Q: Which surface does this 64-residue minibinder cover on its target, a DUF6916 domain-containing protein from Comamonadaceae?

The target is: MTVELKRQDFMADAVAGLAFELPDGGRLALAVAELRDLPPISSRKEPFAVVLQGPANPAYAQGIVPLLHPVHGRCDVFAVPIARDAQKTLYELIFN

The starting binder is: FSKPKNDELVASKEIKGNTYNLYRKKDNFWVIKVNGKGKSQQLDQSDSEEAAIKAYEKIVKFYQ

A model of the two together, with the target as the first chain:
């Protein structure tokens, strides 16, 4: 993983082909559902959160998962499934 | 659910109902707070073991 993913790495022109890598080497295709700035407390940090949408199945449980980013390649991220229904699973990633 | 693999719990401390975990995977480190309701929040990420341990100890001291 590159050391720092930035907010612009999740904007529309950067996210074609965004996916989680599955344990078998397959890809779990993702779309950006929400992108939020978090309040900056320090000039050193520009924290943000992203909500990624994937299929209802397969789905990752909470943990460190490999994100395949079209620009940065394979990046390990901590992902939290925050919602799920018959059509989708949503994951929150926080970058602080 | 698929379970993430190749991560290691390096440190864990419970402070005032919250749990503060340090995880390692390859050369990357994450500090994760689990609150009293079981919700997780990432507090820090680094690519250096030395920096990760320093950040973890600072976070733990701050919340004591």
């Amino acid at each position: 993983m590159t050391v720092e993913l930035k907010r612009q790495d999740f904007m529309a022109d950067a996210v074609a082909g965004l996916a989680f890598e599955l344990p078998d080497g397959g890809r779990l295709a993702l779309a950006v559902a929400e992108l939020r700035d978090l309040p900056p407390i320090s000039s050193r940090k520009e924290p943000f959160a992203v909500v990624l949408q994937g299929p209802a199945n397969p789905a990752y449980a909470q943990g460190i998962v490999p994100l395949l980013h079209p620009v940065h390649g394979r990046c390990d991220v901590f992902a939290v499934p925050i919602a799920r229904d018959a059509q989708k699973t949503l994951y929150e990633l926080i970058f602080n | 659910f698929s379970k993430p693999k190749n991560d290691e719990l390096v440190a864990s401390k419970e402070i005032k109902g919250n749990t503060y975990n340090l995880y390692r995977k390859k050369d990357n480190f994450w500090v994760i707070k689990v609150n009293g309701k079981g919700k997780s929040q990432q507090l820090d990420q680094s690519d250096s073991e030395e920096a990760a341990i320093k950040a973890y100890e600072k976070i733990v001291k701050f919340y004591q």

A: It covers several strands and the loops beside them. The binder's N-terminal loop lies along target Ala59, Tyr60 and Ala61. Its sheet faces target Ile64, Asp76 and Phe78, and its fourth strand reaches Ile94 and Asn96 at the target's C-terminus. All structures and binding effects here are computed predictions, not laboratory measurements. Each mutant is compared with the baseline, the best design so far.

Q: Is the binder substitution S2Y something I'd regret ordering?

A: No, it is predicted to improve binding. Binder Ser2 rests against target Pro23 and Tyr60, with backbone hydrogen bonds to Ala59 and Ala61. Tyrosine keeps these and also reaches target Leu22 and Pro58, while binder Asp7 settles against target Ile64. The ring covers more nonpolar surface, though that need not be the cause of the gain. This mutant becomes the baseline.

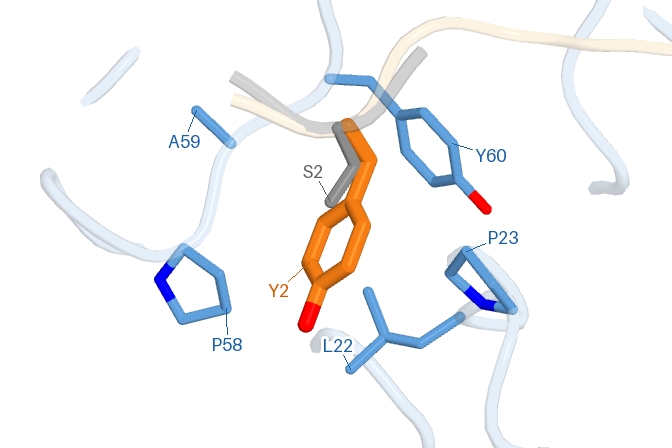
S2Y beside target Leu22, Pro23, Pro58, Ala59 and Tyr60, with the old side chain gray, the new one orange and target residues blue. Each close-up shows one of several predicted models, with close polar atoms joined by dashes; a bond that most other predictions lack is treated as absent in the text.

Q: Is D44L favourable or unfavourable for binding?

A: Unfavourable, by prediction. Binder Asp44, on the fourth strand, only grazes target Asn96. Leucine finds no lasting contact, and neighbouring binder Leu43 loses its backbone hydrogen bond to Asn96. The cost may come from that disturbance of the strand. Asp44 stays.

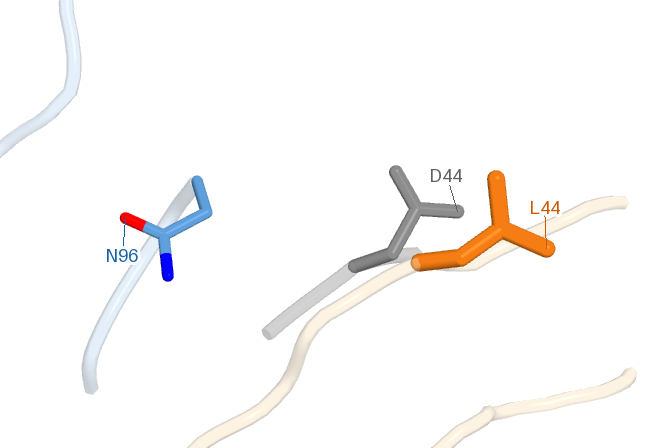
D44L with target Asn96.

Q: Does W30N weaken or strengthen the binder's grip?

A: It greatly weakens the predicted grip. Binder Trp30, on the third strand, lies across target Ile64, Asp76 and Phe78. With asparagine, the binder cannot be placed reliably on the target. A small polar amide presumably cannot replace the broad ring over this largely hydrophobic patch, so Trp30 is kept.

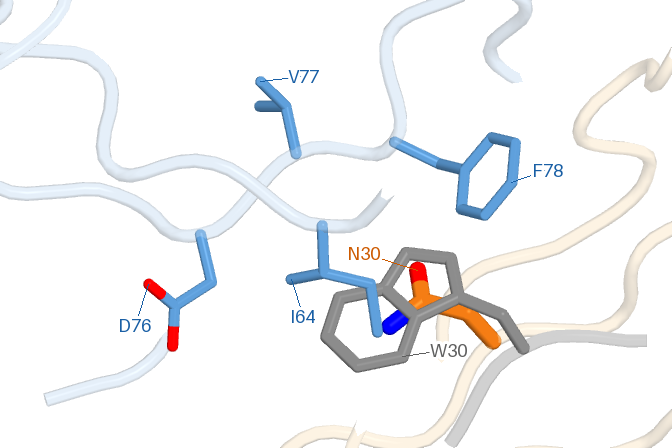
W30N with target Ile64, Asp76, Val77 and Phe78.

Q: Does Q42F leave affinity intact?

A: No, predicted affinity drops sharply. Binder Gln42, on the fourth strand, sits against target Ile94 and hydrogen-bonds to its backbone. It also bonds to target Asn96 through both side chain and backbone. The phenylalanine mutant has no trustworthy bound arrangement, plausibly because the ring can neither donate nor accept the amide's hydrogen bonds. The baseline stands.

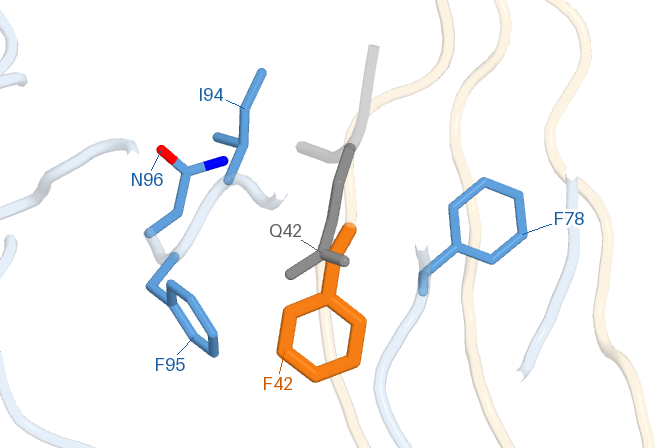
Q42F with target Phe78, Ile94, Phe95 and Asn96.

Q: What happens to affinity when Q42R and L43T are introduced together?

A: Computed affinity falls steeply. In the baseline, binder Gln42 bonds to target Ile94 and Asn96, and binder Leu43 bonds to Asn96 through its backbone. The mutant's placement is too uncertain to assign contacts. Arginine is longer and charged, and threonine removes hydrophobic bulk, but their effects cannot be separated. Neither is kept.

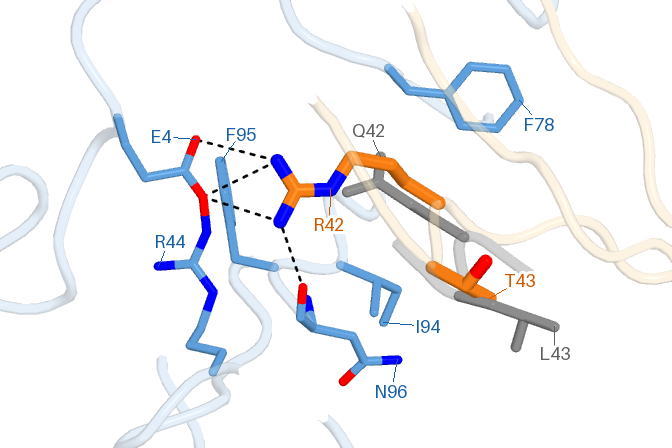
Q42R and L43T with target Glu4, Arg44, Phe78, Ile94, Phe95 and Asn96.

Q: Would I regret ordering D7A with S40A?

A: No, predicted binding improves greatly. On the binder's fourth strand, Ser40 hydrogen-bonds to target Gln62. Alanine bonds to it through the backbone instead and nestles against both Gln62 and target Phe78. Nearby, binder Gly38 gains a backbone bond to Gln62, and binder Lys39 meets target Val80 and bonds to the backbone of Pro81.

In the binder's loop, Ala7 only brushes target Ile64, where Asp7 rests against it. Binder Lys25 also leaves Ile64, and binder Gln42 loses its backbone bond to target Asn96. A small methyl group at position 40 may let the strand seat better, but neither substitution can be credited alone. Both enter the baseline.

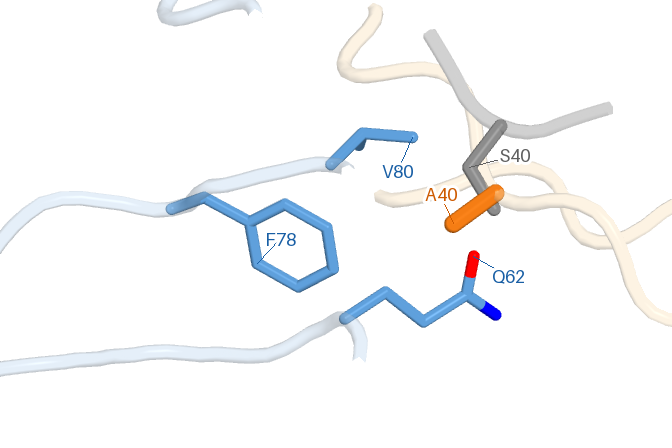
S40A with target Gln62, Phe78 and Val80.

Q: State whether Y2A is favourable or unfavourable.

A: Neither; it looks neutral in the prediction. Alanine gives up target Leu22 and Pro58 but retains Pro23, Tyr60 and the backbone bonds to Ala59 and Ala61. Binder Lys39 also lets go of target Val80 and Pro81. The ring appears dispensable in this baseline, so its extra reach does not fully explain its advantage over serine. Tyr2 stays.

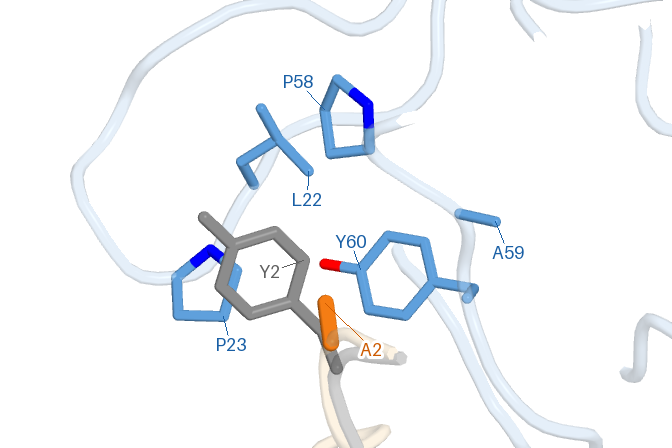
Y2A with target Leu22, Pro23, Pro58, Ala59 and Tyr60.

Q: Does I32M strengthen or weaken the hold on the target?

A: It weakens the modelled hold severely. Binder Ile32, on the third strand, presses against target Phe78. So does methionine, and binder Tyr23 joins in, so the contacts do not explain the loss. One possibility is that branched isoleucine supports the strand and fits the ring better than flexible methionine. Ile32 remains.

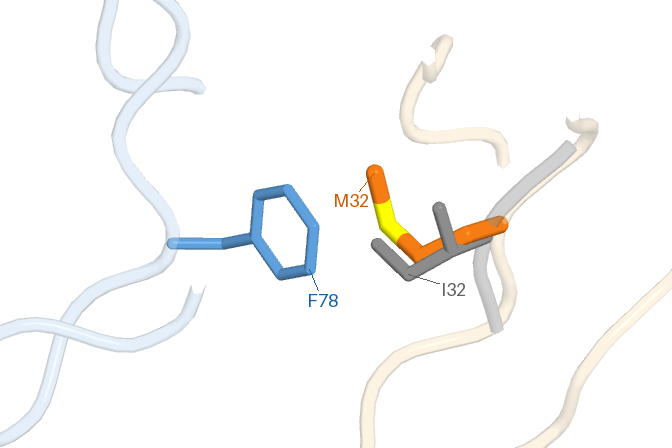
I32M with target Phe78.

Q: Is affinity left intact by N28D?

A: No, it is expected to drop. Binder Asn28, on the third strand, touches target Met1. Aspartate instead contacts and hydrogen-bonds to target Thr2, but brings a negative charge near target Asp76. Repulsion probably outweighs the new bond, and Asn28 is retained.

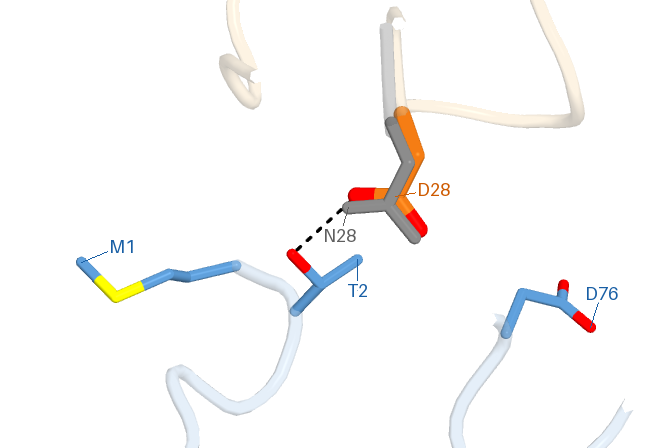
N28D with target Met1, Thr2 and Asp76.

Q: What happens to affinity with Q42A?

A: Predicted affinity falls a long way. Alanine touches target Phe78 but gives up glutamine's packing against target Ile94 and its hydrogen bonds to Ile94 and Asn96. Since a small side chain fares badly, as phenylalanine does, the missing amide is a likelier explanation than crowding alone. Gln42 stays.

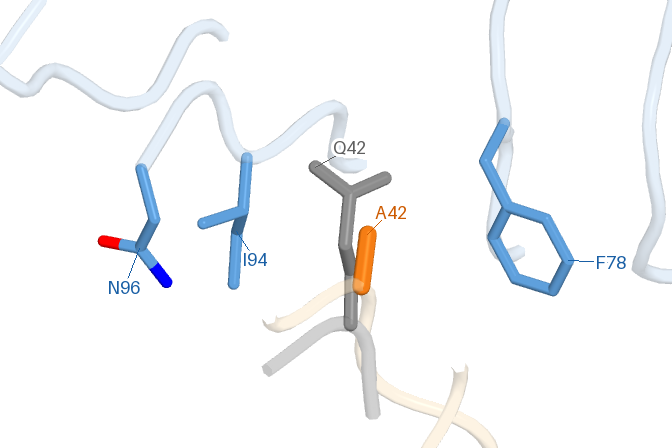
Q42A with target Phe78, Ile94 and Asn96.

Q: Is Y2I with N28F a mutant I'd regret ordering?

A: Probably; predicted binding gets worse. Binder Ile2 keeps tyrosine's contacts except target Leu22, and binder position 28 trades target Met1 for Thr2, Val3 and Glu4. Elsewhere, binder Phe1 reaches target Pro81, binder Gln42 regains its backbone bond to target Asn96, and binder Asp44 forms a salt bridge with target Lys45. However, binder Lys39 loses target Val80 and Pro81, and binder Ala40 no longer packs against target Gln62. Neither substitution can be blamed alone, and neither is carried forward.

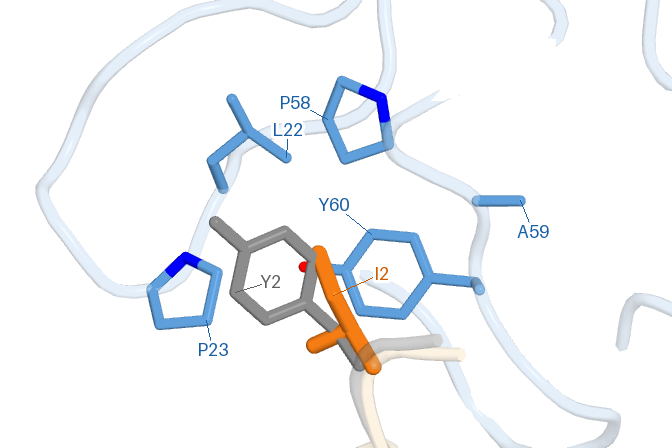
Y2I with target Leu22, Pro23, Pro58, Ala59 and Tyr60.

Q: Is F1A favourable or unfavourable?

A: Unfavourable, as modelled. At the binder's N-terminus, Phe1 lies against target Ala59, Tyr60, Ala61 and Arg84. Alanine makes no persistent contact, and binder Pro4 slips off target Ala61 and Gln62. The ring seems to hold this loop against the target, and it is kept.

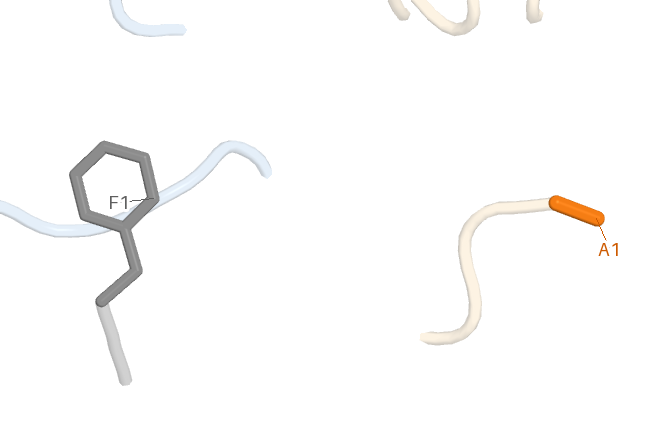
F1A, with the old binder laid onto the new pose and no target residue close enough to be drawn.

Q: Do F1K and Q45E together weaken or strengthen the grip?

A: They are predicted to weaken it greatly. Lysine loses the packing of binder Phe1 and puts a positive charge near target Arg84. On the binder's fourth strand, Gln45 skims target Ser43, Arg44, Ile94, Phe95 and Asn96, whereas glutamate skims only Arg44 and Phe95. Binder Gln42 loses its hydrogen bond to Asn96, and binder Lys39 loses target Val80 and Pro81. Repulsion may compound the loss of the ring, but Q45E could contribute too. The baseline is unchanged.

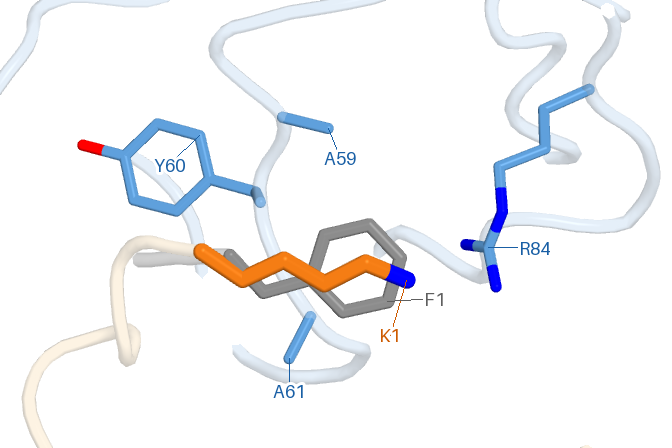
F1K with target Ala59, Tyr60, Ala61 and Arg84.

Q: Does K25Y leave affinity intact?

A: Yes, computed affinity is about the same. Binder Lys25, on the second strand, forms a salt bridge with target Asp76 but sits near the target's positive Arg74. Tyrosine lies against target Ile64 and Asp76, and binder Lys26 takes over the salt bridge. Meanwhile, binder Pro4 loses target Tyr60 and Val65. These changes may cancel out, and Lys25 stays.

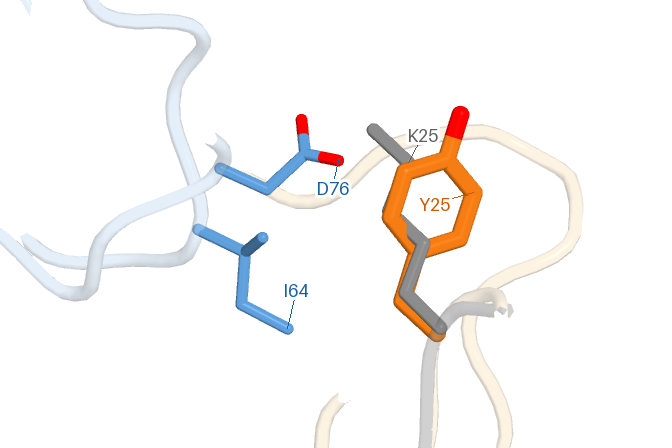
K25Y with target Ile64 and Asp76.

Q: What happens to affinity when D44F is introduced?

A: It holds steady in the prediction. In this baseline, binder Asp44 hydrogen-bonds to target Ser43, while phenylalanine only brushes target Ser43 and Asn96. That bond seems to matter little. Nor can leucine's poorer result mean that all hydrophobic residues are unwelcome here, although the baselines differ. Asp44 is retained.

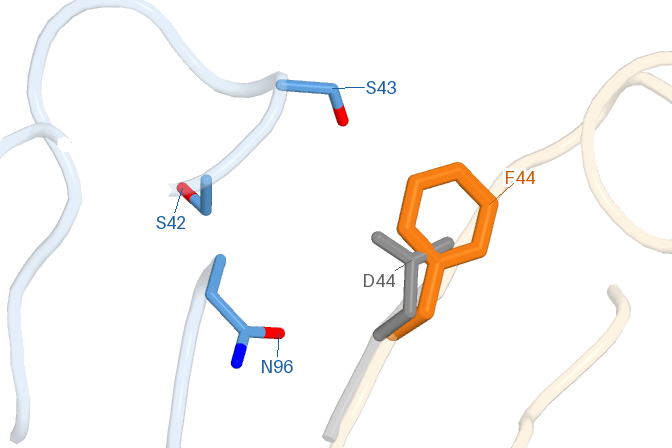
D44F with target Ser42, Ser43 and Asn96.

Q: Would I regret ordering A11L?

A: No, binding is expected to improve. Position 11 is on the binder's first strand, where neither alanine nor leucine keeps in contact with the target. Binder Lys39 even loses target Val80 and Pro81, so the contacts do not account for the gain. Leucine might stabilise the binder's own sheet, but that is conjecture. A11L joins the baseline.

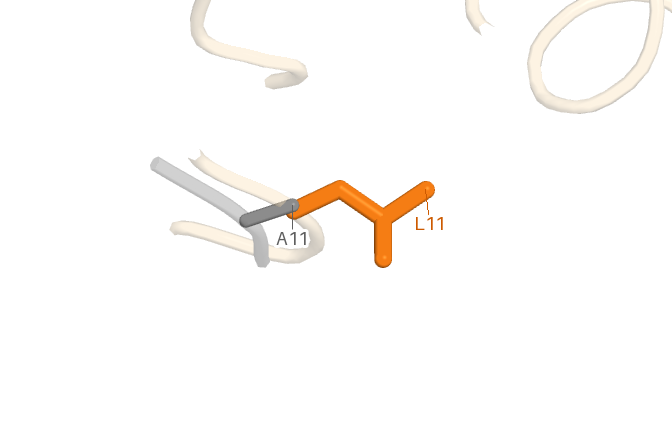
A11L, with no target residue close enough to be drawn.

Q: Which design ranks best overall?

A: The mutant carrying S2Y, D7A, A11L and S40A. It is predicted to bind far better than the start, and its interface is modelled with confidence.

Its sequence is: FYKPKNAELVLSKEIKGNTYNLYRKKDNFWVIKVNGKGKAQQLDQSDSEEAAIKAYEKIVKFYQ

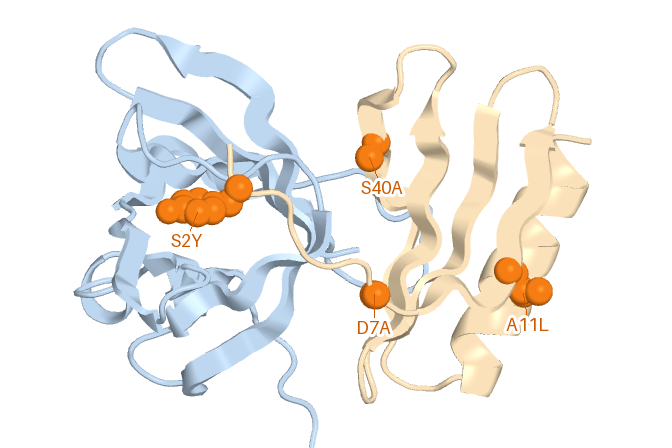
The whole final complex, with the target pale blue, the binder pale orange and the side chains that differ from the start as orange spheres.

Q: What does this target want from a binder?

A: The predictions favour a hydrophobic centre, with the binder's broad Trp30 over target Ile64 and Asp76, and its branched Ile32 against target Phe78. Beside these, they favour the amide of binder Gln42, hydrogen-bonded to target Ile94 and Asn96. At the binder's N-terminus, they favour the Phe1 ring on the target loop around Tyr60 and backbone pairing at position 2, where tyrosine and alanine do about equally well. Alanines at binder positions 7 and 40 are favoured as a pair, and so is leucine at 11, away from the interface.

They argue against shrinking binder Phe1 or Trp30, replacing Gln42, or treating methionine as equivalent to Ile32. They also suggest avoiding negative charge near target Asp76 and, less certainly, positive charge near target Arg84. Binder positions 25 and 44 allow some variation, but added contacts alone are no assurance of better predicted binding.